Q: Which surface of the target, a bacterial nitroreductase domain-containing protein, does this nanobody cover?

Target: MKNTILDIFHRRYACHAFLPDRVIARTDLDIVLEAGRLSPSSFGLEQWKFVAVSKTTEKMALQAACFNQPQVGSASVVVVILAKTAELNPDSEYIARLMAREYPGRALAPALANYRAFHAATDVKAWSIAQCHIAAANMMTAAATLGLDTCAIGGFDPAAIKTLLGINSDRYEIALILPIGYCADLAPEKQRLPLSELVEYR

Starting nanobody: QVQLQESGGGLVQPGGSLRLSCAASGSISSPNIMGWYRQAPGKQREPVAISLSSGKTNYAEPVKGRFTISRDNAQNKVYLQMNSLKPEDTAVYYCWLYDLDTREESWGQGTQVTVSS

Here is the predicted structure of the unmutated complex.
């Protein structure tokens, strides 16, 4: 178990060019999306939505909106990860439903009060986007266990992507772009700072 | 309703060049995507090049470095400069417009490009 986990993290890397003619199986895509769905989230609020883009012209247009990064257009599928915004308002039906699930019975009223205070003191968009990065990390790990390759894209034009995909700016922000496929290049050896520079035991 | 009219196809020898033009008329919204698809005999129609109304462009891999898309937003025209043509480029080339406001596609009637000795 322990060695298998580290092998996955050594295998996973940022793919900069995919094999454009290799299509990932729908069952594998669904496993990757399931990994995103099952990810933990603050308050259990599941702040993400996933848009899986497979159509060639849409991937070409997405690549243009991602500053022509070639991994976007060459991937078998591009998952656009959306961060919920308007639905995170404490008075929304979404919050009422999910908070009742997470804090049933007598726990609900104090939980809603605590959430309202949190929401008032928080940059909600940035918080929601941060939750979506947890889902993205799990999705990349899951893809690696299936022999798939990924590349997290943080450089993009959010307004262009929302226009291209018809995304309601009041409800969603673009958190991350995740191309998925089979990489054309060999994985480089991982280069990382030594663990001793990153860890302090107390 | 948007109408698309292509021109500039024809017969050319390998290594030659052609320039396709497409004029769009009717109720054209912004933003939009204009571009070119092609369909070779016995094959499915495939994208060749796109140009977003913002000026951003992208190309299918087989034509990168040889084809150049450009557009004239004032005249609602899109062009495809095709250089270093190969027999594999033989196809009917279709102008395409995707309206990002209405989510509707429009297609031209196509223009034949034949690359042959």
């Amino acid at each position: 178990m322990k060695n298998t986990i580290l092998d996955i993290f050594h295998r996973r890397y940022a793919c900069h060019a995919f094999l454009p003619d290799r299509v990932i199986a729908r069952t594998d895509l669904d496993i990757v999306l399931e990994a995103g769905r099952l990810s933990p989230s603050s308050f259990g609020l599941e702040q993400w939505k996933f848009v899986a883009v497979s159509k060639t012209t849409e991937k070409m247009a997405l690549q243009a909106a991602c500053f022509n990064q070639p991994q976007v257009g060459s991937a078998s599928v591009v998952v656009v990860i959306l961060a919920k915004t308007a639905e995170l308002n404490p008075d929304s039906e979404y919050i009422a439903r999910l908070m009742a699930r997470e804090y049933p019975g007598r726990a609900l009223a104090p939980a809603l009060a605590n959430y309202r205070a949190f929401h008032a003191a928080t940059d909600v968009k940035a918080w929601s986007i941060a939750q979506c990065h947890i889902a993205a990390a799990n999705m990349m790990t899951a893809a690696a266990t299936l022999g798939l390759d990924t590349c997290a894209i943080g450089g993009f034009d959010p307004a262009a992507i929302k226009t291209l995909l018809g995304i309601n700016s009041d409800r969603y922000e673009i958190a991350l772009i995740l191309p998925i496929g089979y990489c054309a290049d060999l994985a480089p050896e991982k280069q990382r700072l030594p663990l001793s520079e990153l860890v302090e035991y107390r | 309703q948007v109408q698309l009219q292509e021109s500039g196809g024809g017969l050319v020898q390998p290594g030659g060049s052609l320039r396709l033009s497409c004029a769009a008329s009717g109720s054209i919204s912004s933003p939009n995507i204009m571009g070119w698809y092609r369909q070779a005999p016995g094959k499915q129609r495939e994208p060749v090049a796109i140009s977003l109304s913002s000026g951003k462009t992208n190309y299918a891999e087989p034509v990168k470095g040889r084809f150049t898309i450009s557009r004239d937003n004032a005249q609602n025209k899109v062009y495809l400069q095709m250089n270093s043509l190969k027999p594999e480029d033989t196809a009917v080339y279709y102008c395409w417009l995707y309206d990002l406001d209405t989510r509707e596609e429009s297609w031209g009637q196509g223009t034949q490009v034949t690359v042959s000795s």

A: A mostly helical patch, formed by target residues K55 to A65 and D157 to L164. Both chains are numbered sequentially, without antibody numbering. The structures and every effect on binding come from computation, not experiment. Each mutant is compared with the parent, the best design so far.

Q: True or false: the P31F, T57I mutant and the parent bind about equally.

A: False; it is predicted to bind worse. In the parent, P31 of CDR1 rests on target T163, while the binder's T57 in CDR2 grazes target A64 and N68. The mutant has no reliable pose, and neither substitution can be blamed alone.

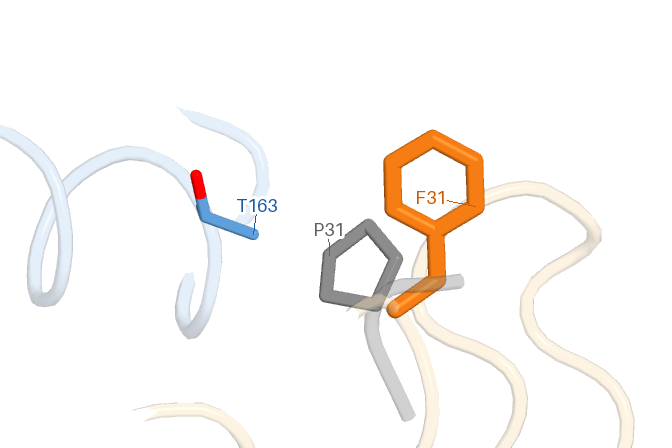
P31F overlaid on the parent's pose near target T163, with the old side chain gray, the new one orange and the target blue. Dashes in these pictures mark polar contacts in a single prediction; only those that persist from model to model count as bonds in the text.

Q: What do I33M and L52F do to the strength of the complex?

A: They weaken it, by prediction. The binder's I33 in CDR1 lightly touches target A61 and L164, and L52 in CDR2 sits against A61. Longer or bulkier side chains may crowd that helix, though no trustworthy pose shows it.

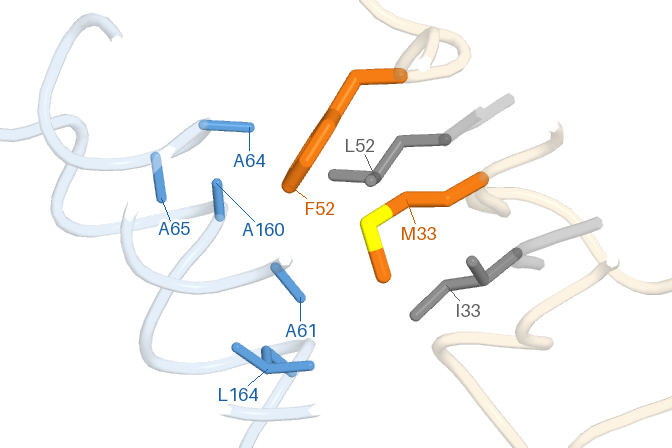
I33M and L52F with target A61, A64, A65, A160 and L164.

Q: Would you expect T57W and Y59L to help the binder engage the target?

A: Yes, they should help. Both CDR2 positions stay peripheral, 57 brushing target A64 and N68, and 59 brushing M60. The binder's K56 gains packing on target A65, so the loop may settle better, but the contacts explain little. This mutant becomes the parent.

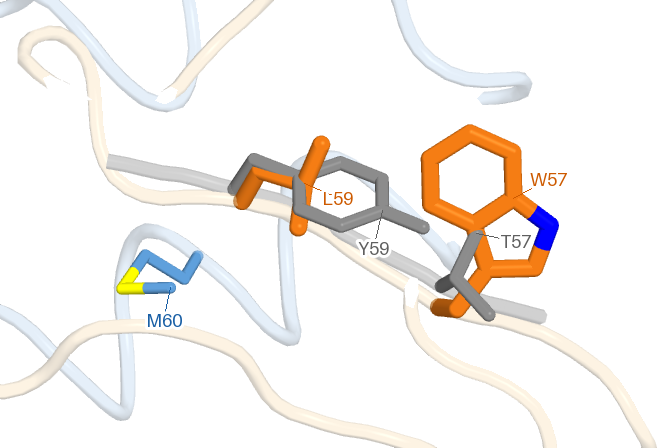
T57W and Y59L with target M60.

Q: Would the P31K mutant outcompete the parent for the target?

A: No, it is predicted to lose badly. Proline's compact ring lies against target T163, and with lysine no convincing pose emerges. A positive charge may be unwelcome there.

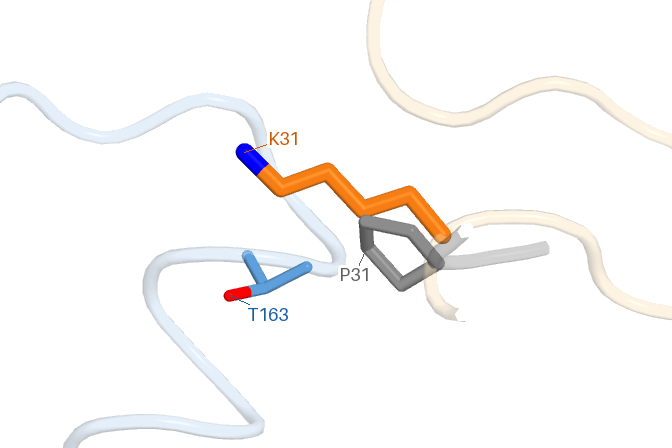
P31K overlaid on the parent's pose near target T163.

Q: Does the P31H, R103T mutant retain less affinity than the parent?

A: Yes, far less in the prediction, and its placement is uncertain. Besides P31's contact with target T163, the parent has R103 of CDR3 hydrogen bonding to the backbone of T163 and L164. Threonine is probably too short for that, though histidine may share the blame.

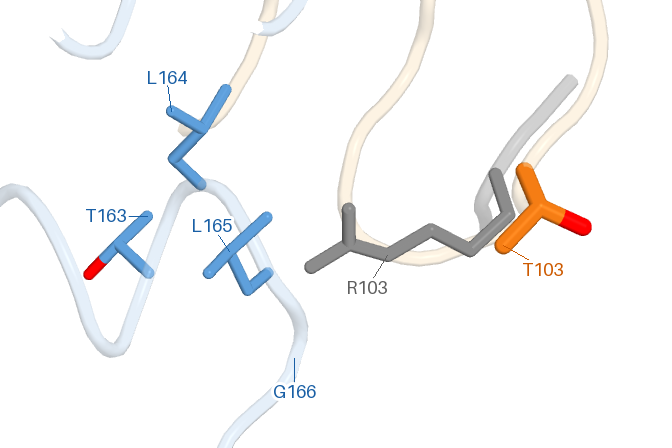
R103T overlaid on the parent's pose beside target T163 to G166.

Q: True or false: the L59Y, R103K mutant binds about as well as the parent.

A: False; modelled binding is worse, with no dependable pose. Binder position 59, barely in contact with target M60, returns to tyrosine. Lysine keeps R103's charge but lacks the forked guanidinium that can bridge neighbouring backbone carbonyls. Either change could matter.

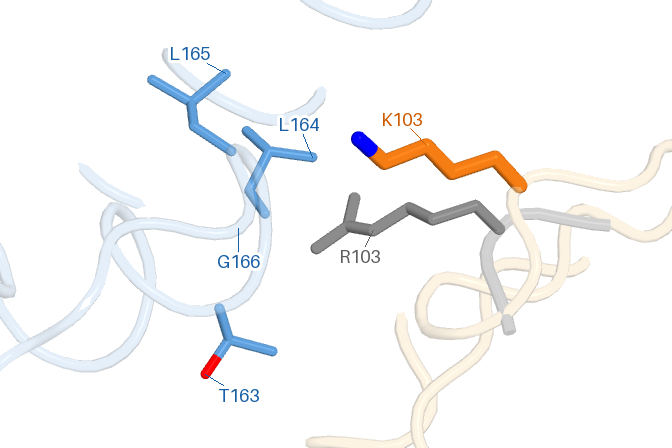
R103K beside target T163 to G166.

Q: What does R103V alone do to the complex?

A: It greatly weakens it in the model, leaving no credible pose. Valine's side chain cannot hydrogen bond to the backbone of target T163 and L164. This isolates the binder's arginine and suggests that its hold on the helix end matters.

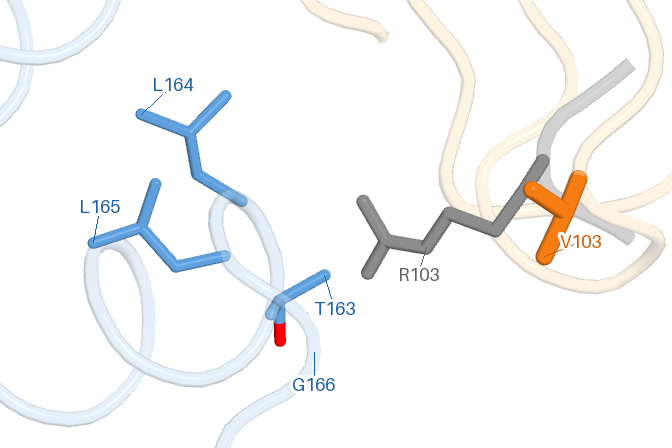
R103V overlaid on the parent's pose beside target T163 to G166.

Q: Would you expect L59D to help engagement?

A: No, it should hinder it severely. The binder's L59 only skims target M60, so lost contact hardly explains why the pose becomes unreliable. Leucine and tyrosine both allow docking, so aspartate's charge may suit this spot poorly or unsettle CDR2.

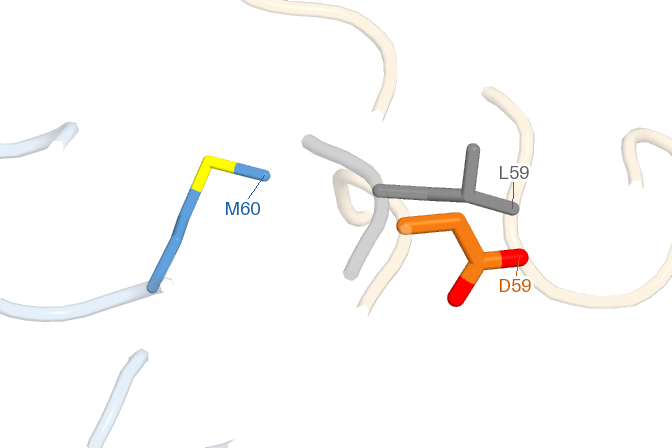
L59D near target M60.

Q: Would the P31F, L100S mutant outcompete the parent?

A: No, it would plausibly lose by a wide margin, and no clear pose forms. The parent sets P31 against target T163 and CDR3's L100 against L164. Serine presumably gives up that hydrophobic contact, but P31F also appears in an earlier weakened mutant.

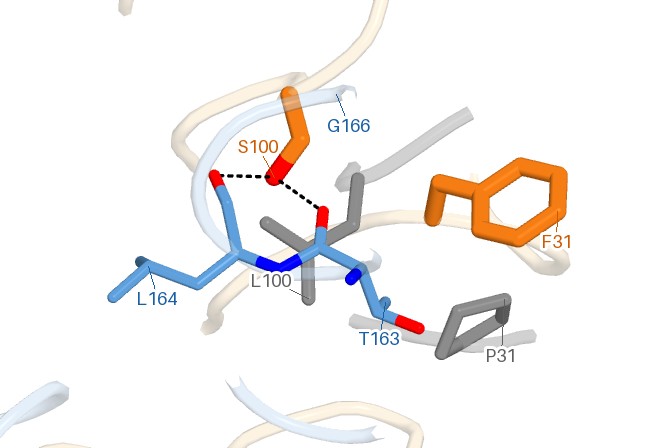
P31F and L100S with target T163, L164 and G166.

Q: Does the Y98E mutant retain less affinity than the parent?

A: No, it is predicted to hold more. Tyrosine at this CDR3 position makes no steady contact, whereas glutamate forms a salt bridge with target K55, despite the like charge of target E58 nearby. The binder's R103 gains a salt bridge with E58, packs on L165 and trades its backbone hydrogen bond from T163 to L165. A smaller polar residue seems to suit this charged patch. The mutant is the new parent.

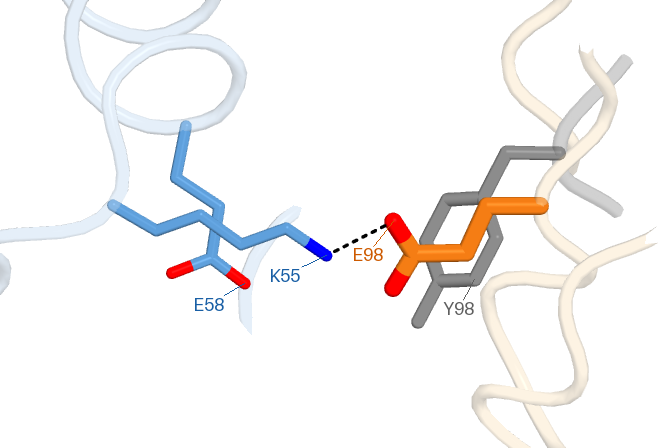
Y98E with target K55 and E58.

Q: True or false: the L52Y, L100A mutant and the parent bind about equally.

A: False; computed binding is far worse, without a settled pose. The binder's L52 lies on target A61, and L100 on T163 and L164. Tyrosine may overfill the first site while alanine underfills the second, but the effects cannot be separated.

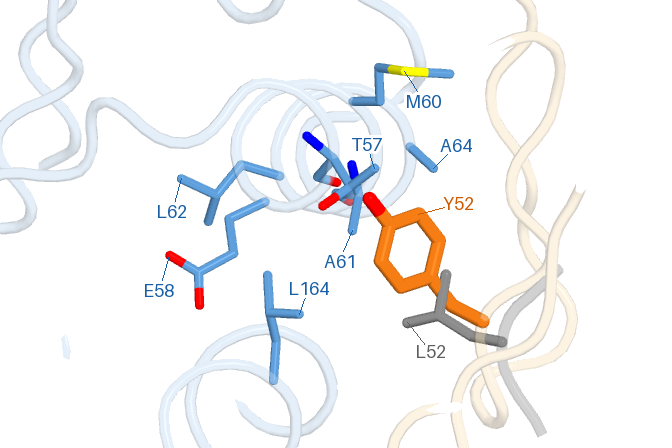
L52Y overlaid on the parent's pose near target M60, A61, A64 and L164.

Q: What do N58K and W96Y do to the strength of the complex?

A: They are predicted to weaken it sharply. The binder's N58 in CDR2 packs on target M60 and hydrogen bonds to its backbone and to Q63, while W96 in CDR3 leans on target T57. Lysine may be too long for that snug polar site, but with two changes and no reliable pose, this is conjecture.

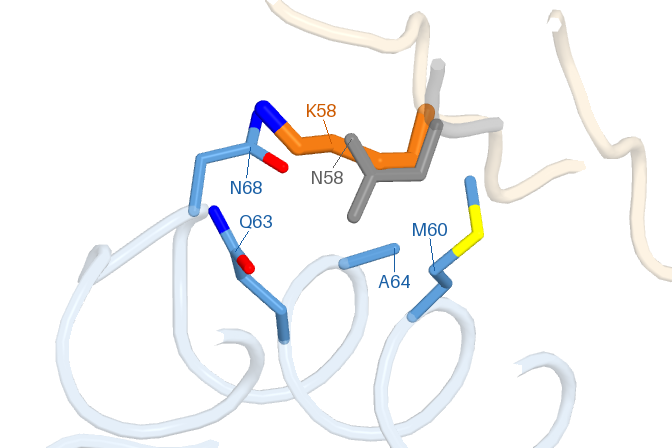
N58K with target M60, Q63, A64 and N68.

Q: Would you expect N58T and W96L to help engagement?

A: Yes, they should help greatly. The binder's T58 gives up the backbone bond to target M60, but packs on M60 and A64 and hydrogen bonds to Q63 and N68. L96 still touches target T57. Binder I33 now packs on target T57 and A61, and Y37 on T56, while Y37, P47 and I50 stop packing on target T57. Smaller side chains may let the helix seat better, though neither earns the credit alone. Both carry forward.

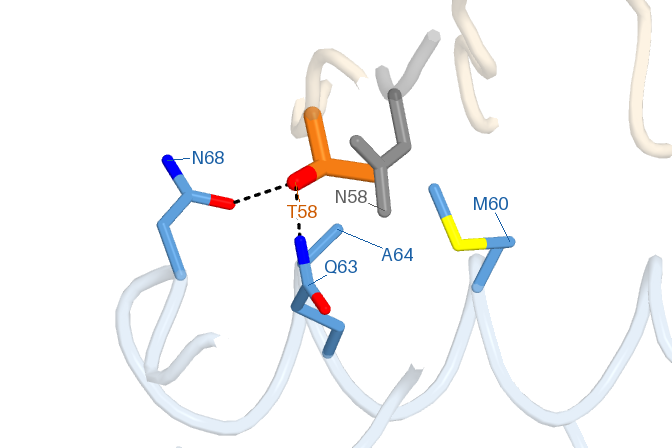
N58T with target M60, Q63, A64 and N68.

Q: Would the K56Y, L59Y mutant outcompete the parent?

A: No, plausibly it would lose. The binder's K56 in CDR2 packs on target A64, D157 and A160 and forms a salt bridge with D157. Tyrosine adds packing on A65 and F67 but offers D157 only a hydrogen bond. Binder position 59 stays marginal, R103 regains a bond to target L165's backbone, and binder E61 leaves target P70. The charge pair may be worth more than extra packing, although L59Y could contribute.

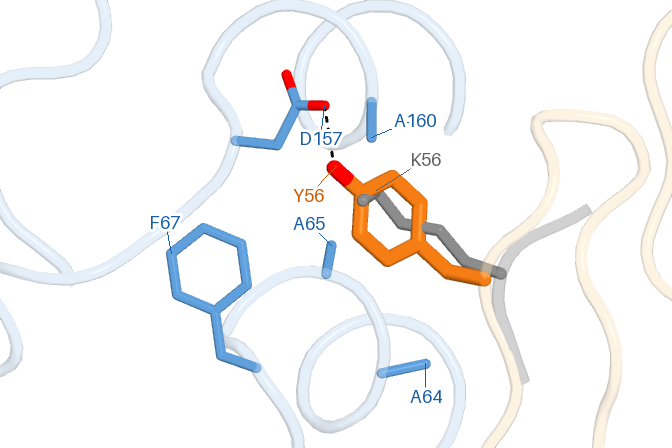
K56Y with target A64, A65, F67, D157 and A160.

Q: Does the L52F, E105D mutant retain less affinity than the parent?

A: Yes, much less by prediction, and its pose is doubtful. In the parent, E105 of CDR3 forms a salt bridge with target K55 and a hydrogen bond to target T57, which the shorter aspartate may not reach. Phenylalanine in place of L52 could also crowd target A61.

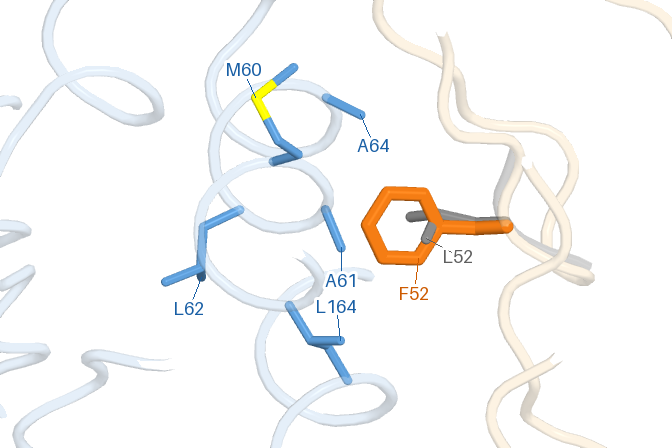
L52F overlaid on the parent's pose near target M60, A61, A64 and L164.

Q: True or false: the P31Q, E98Q mutant and the parent bind about equally.

A: True, as modelled. The binder's Q31 packs on target T163 as proline does. Q98 exchanges the K55 salt bridge for a hydrogen bond to target E58, removing a like-charge pairing, and R103's backbone loses a bond to K55. These changes may roughly cancel. The parent stays.

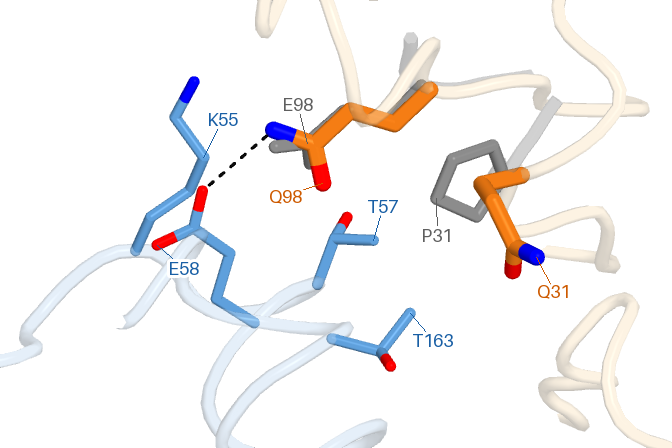
P31Q and E98Q with target K55, T57, E58 and T163.

Q: Which design comes out best overall?

A: The one carrying T57W, N58T, Y59L, W96L and Y98E. It is predicted to bind far better than the starting nanobody, with a confidently modelled interface.

Final nanobody: QVQLQESGGGLVQPGGSLRLSCAASGSISSPNIMGWYRQAPGKQREPVAISLSSGKWTLAEPVKGRFTISRDNAQNKVYLQMNSLKPEDTAVYYCLLEDLDTREESWGQGTQVTVSS

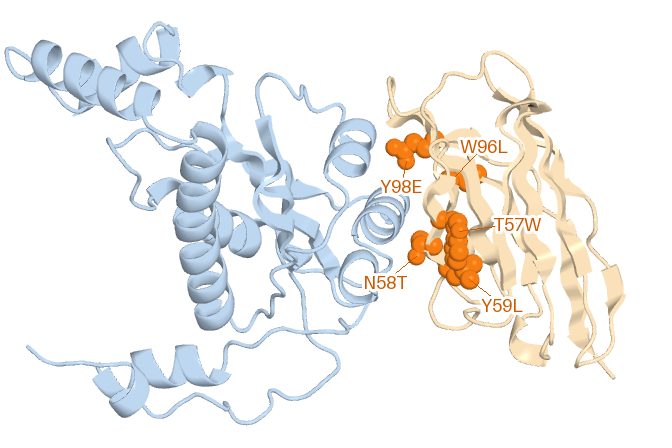
The final complex, with the target pale blue, the binder pale orange and the substituted side chains as orange spheres.

Q: What does this target want from a binder?

A: Along the target helix bearing T57, M60 and A61, the predictions favor moderately sized aliphatic residues, namely binder I33, I50, L52 and L96, supported by framework Y37 and P47. A small polar residue at binder 58 reaches target Q63 and N68, with W57 and L59 at the edge. Binder L100 covers target L164, and proline, or apparently glutamine, at 31 covers T163.

Around that core they favor long polar side chains on the binder: K56 for target D157, E105 for K55, glutamate or perhaps glutamine at 98, and R103 for target E58 and the backbone at L164.

The clearest things to avoid are lysine at binder 31, aspartate at 59 and valine at 103, each very costly alone in the predictions. Aromatics at 31, 52 or 56, lysine at 58 and shorter residues at 100 or 105 also look unfavorable, though each appears only alongside another substitution.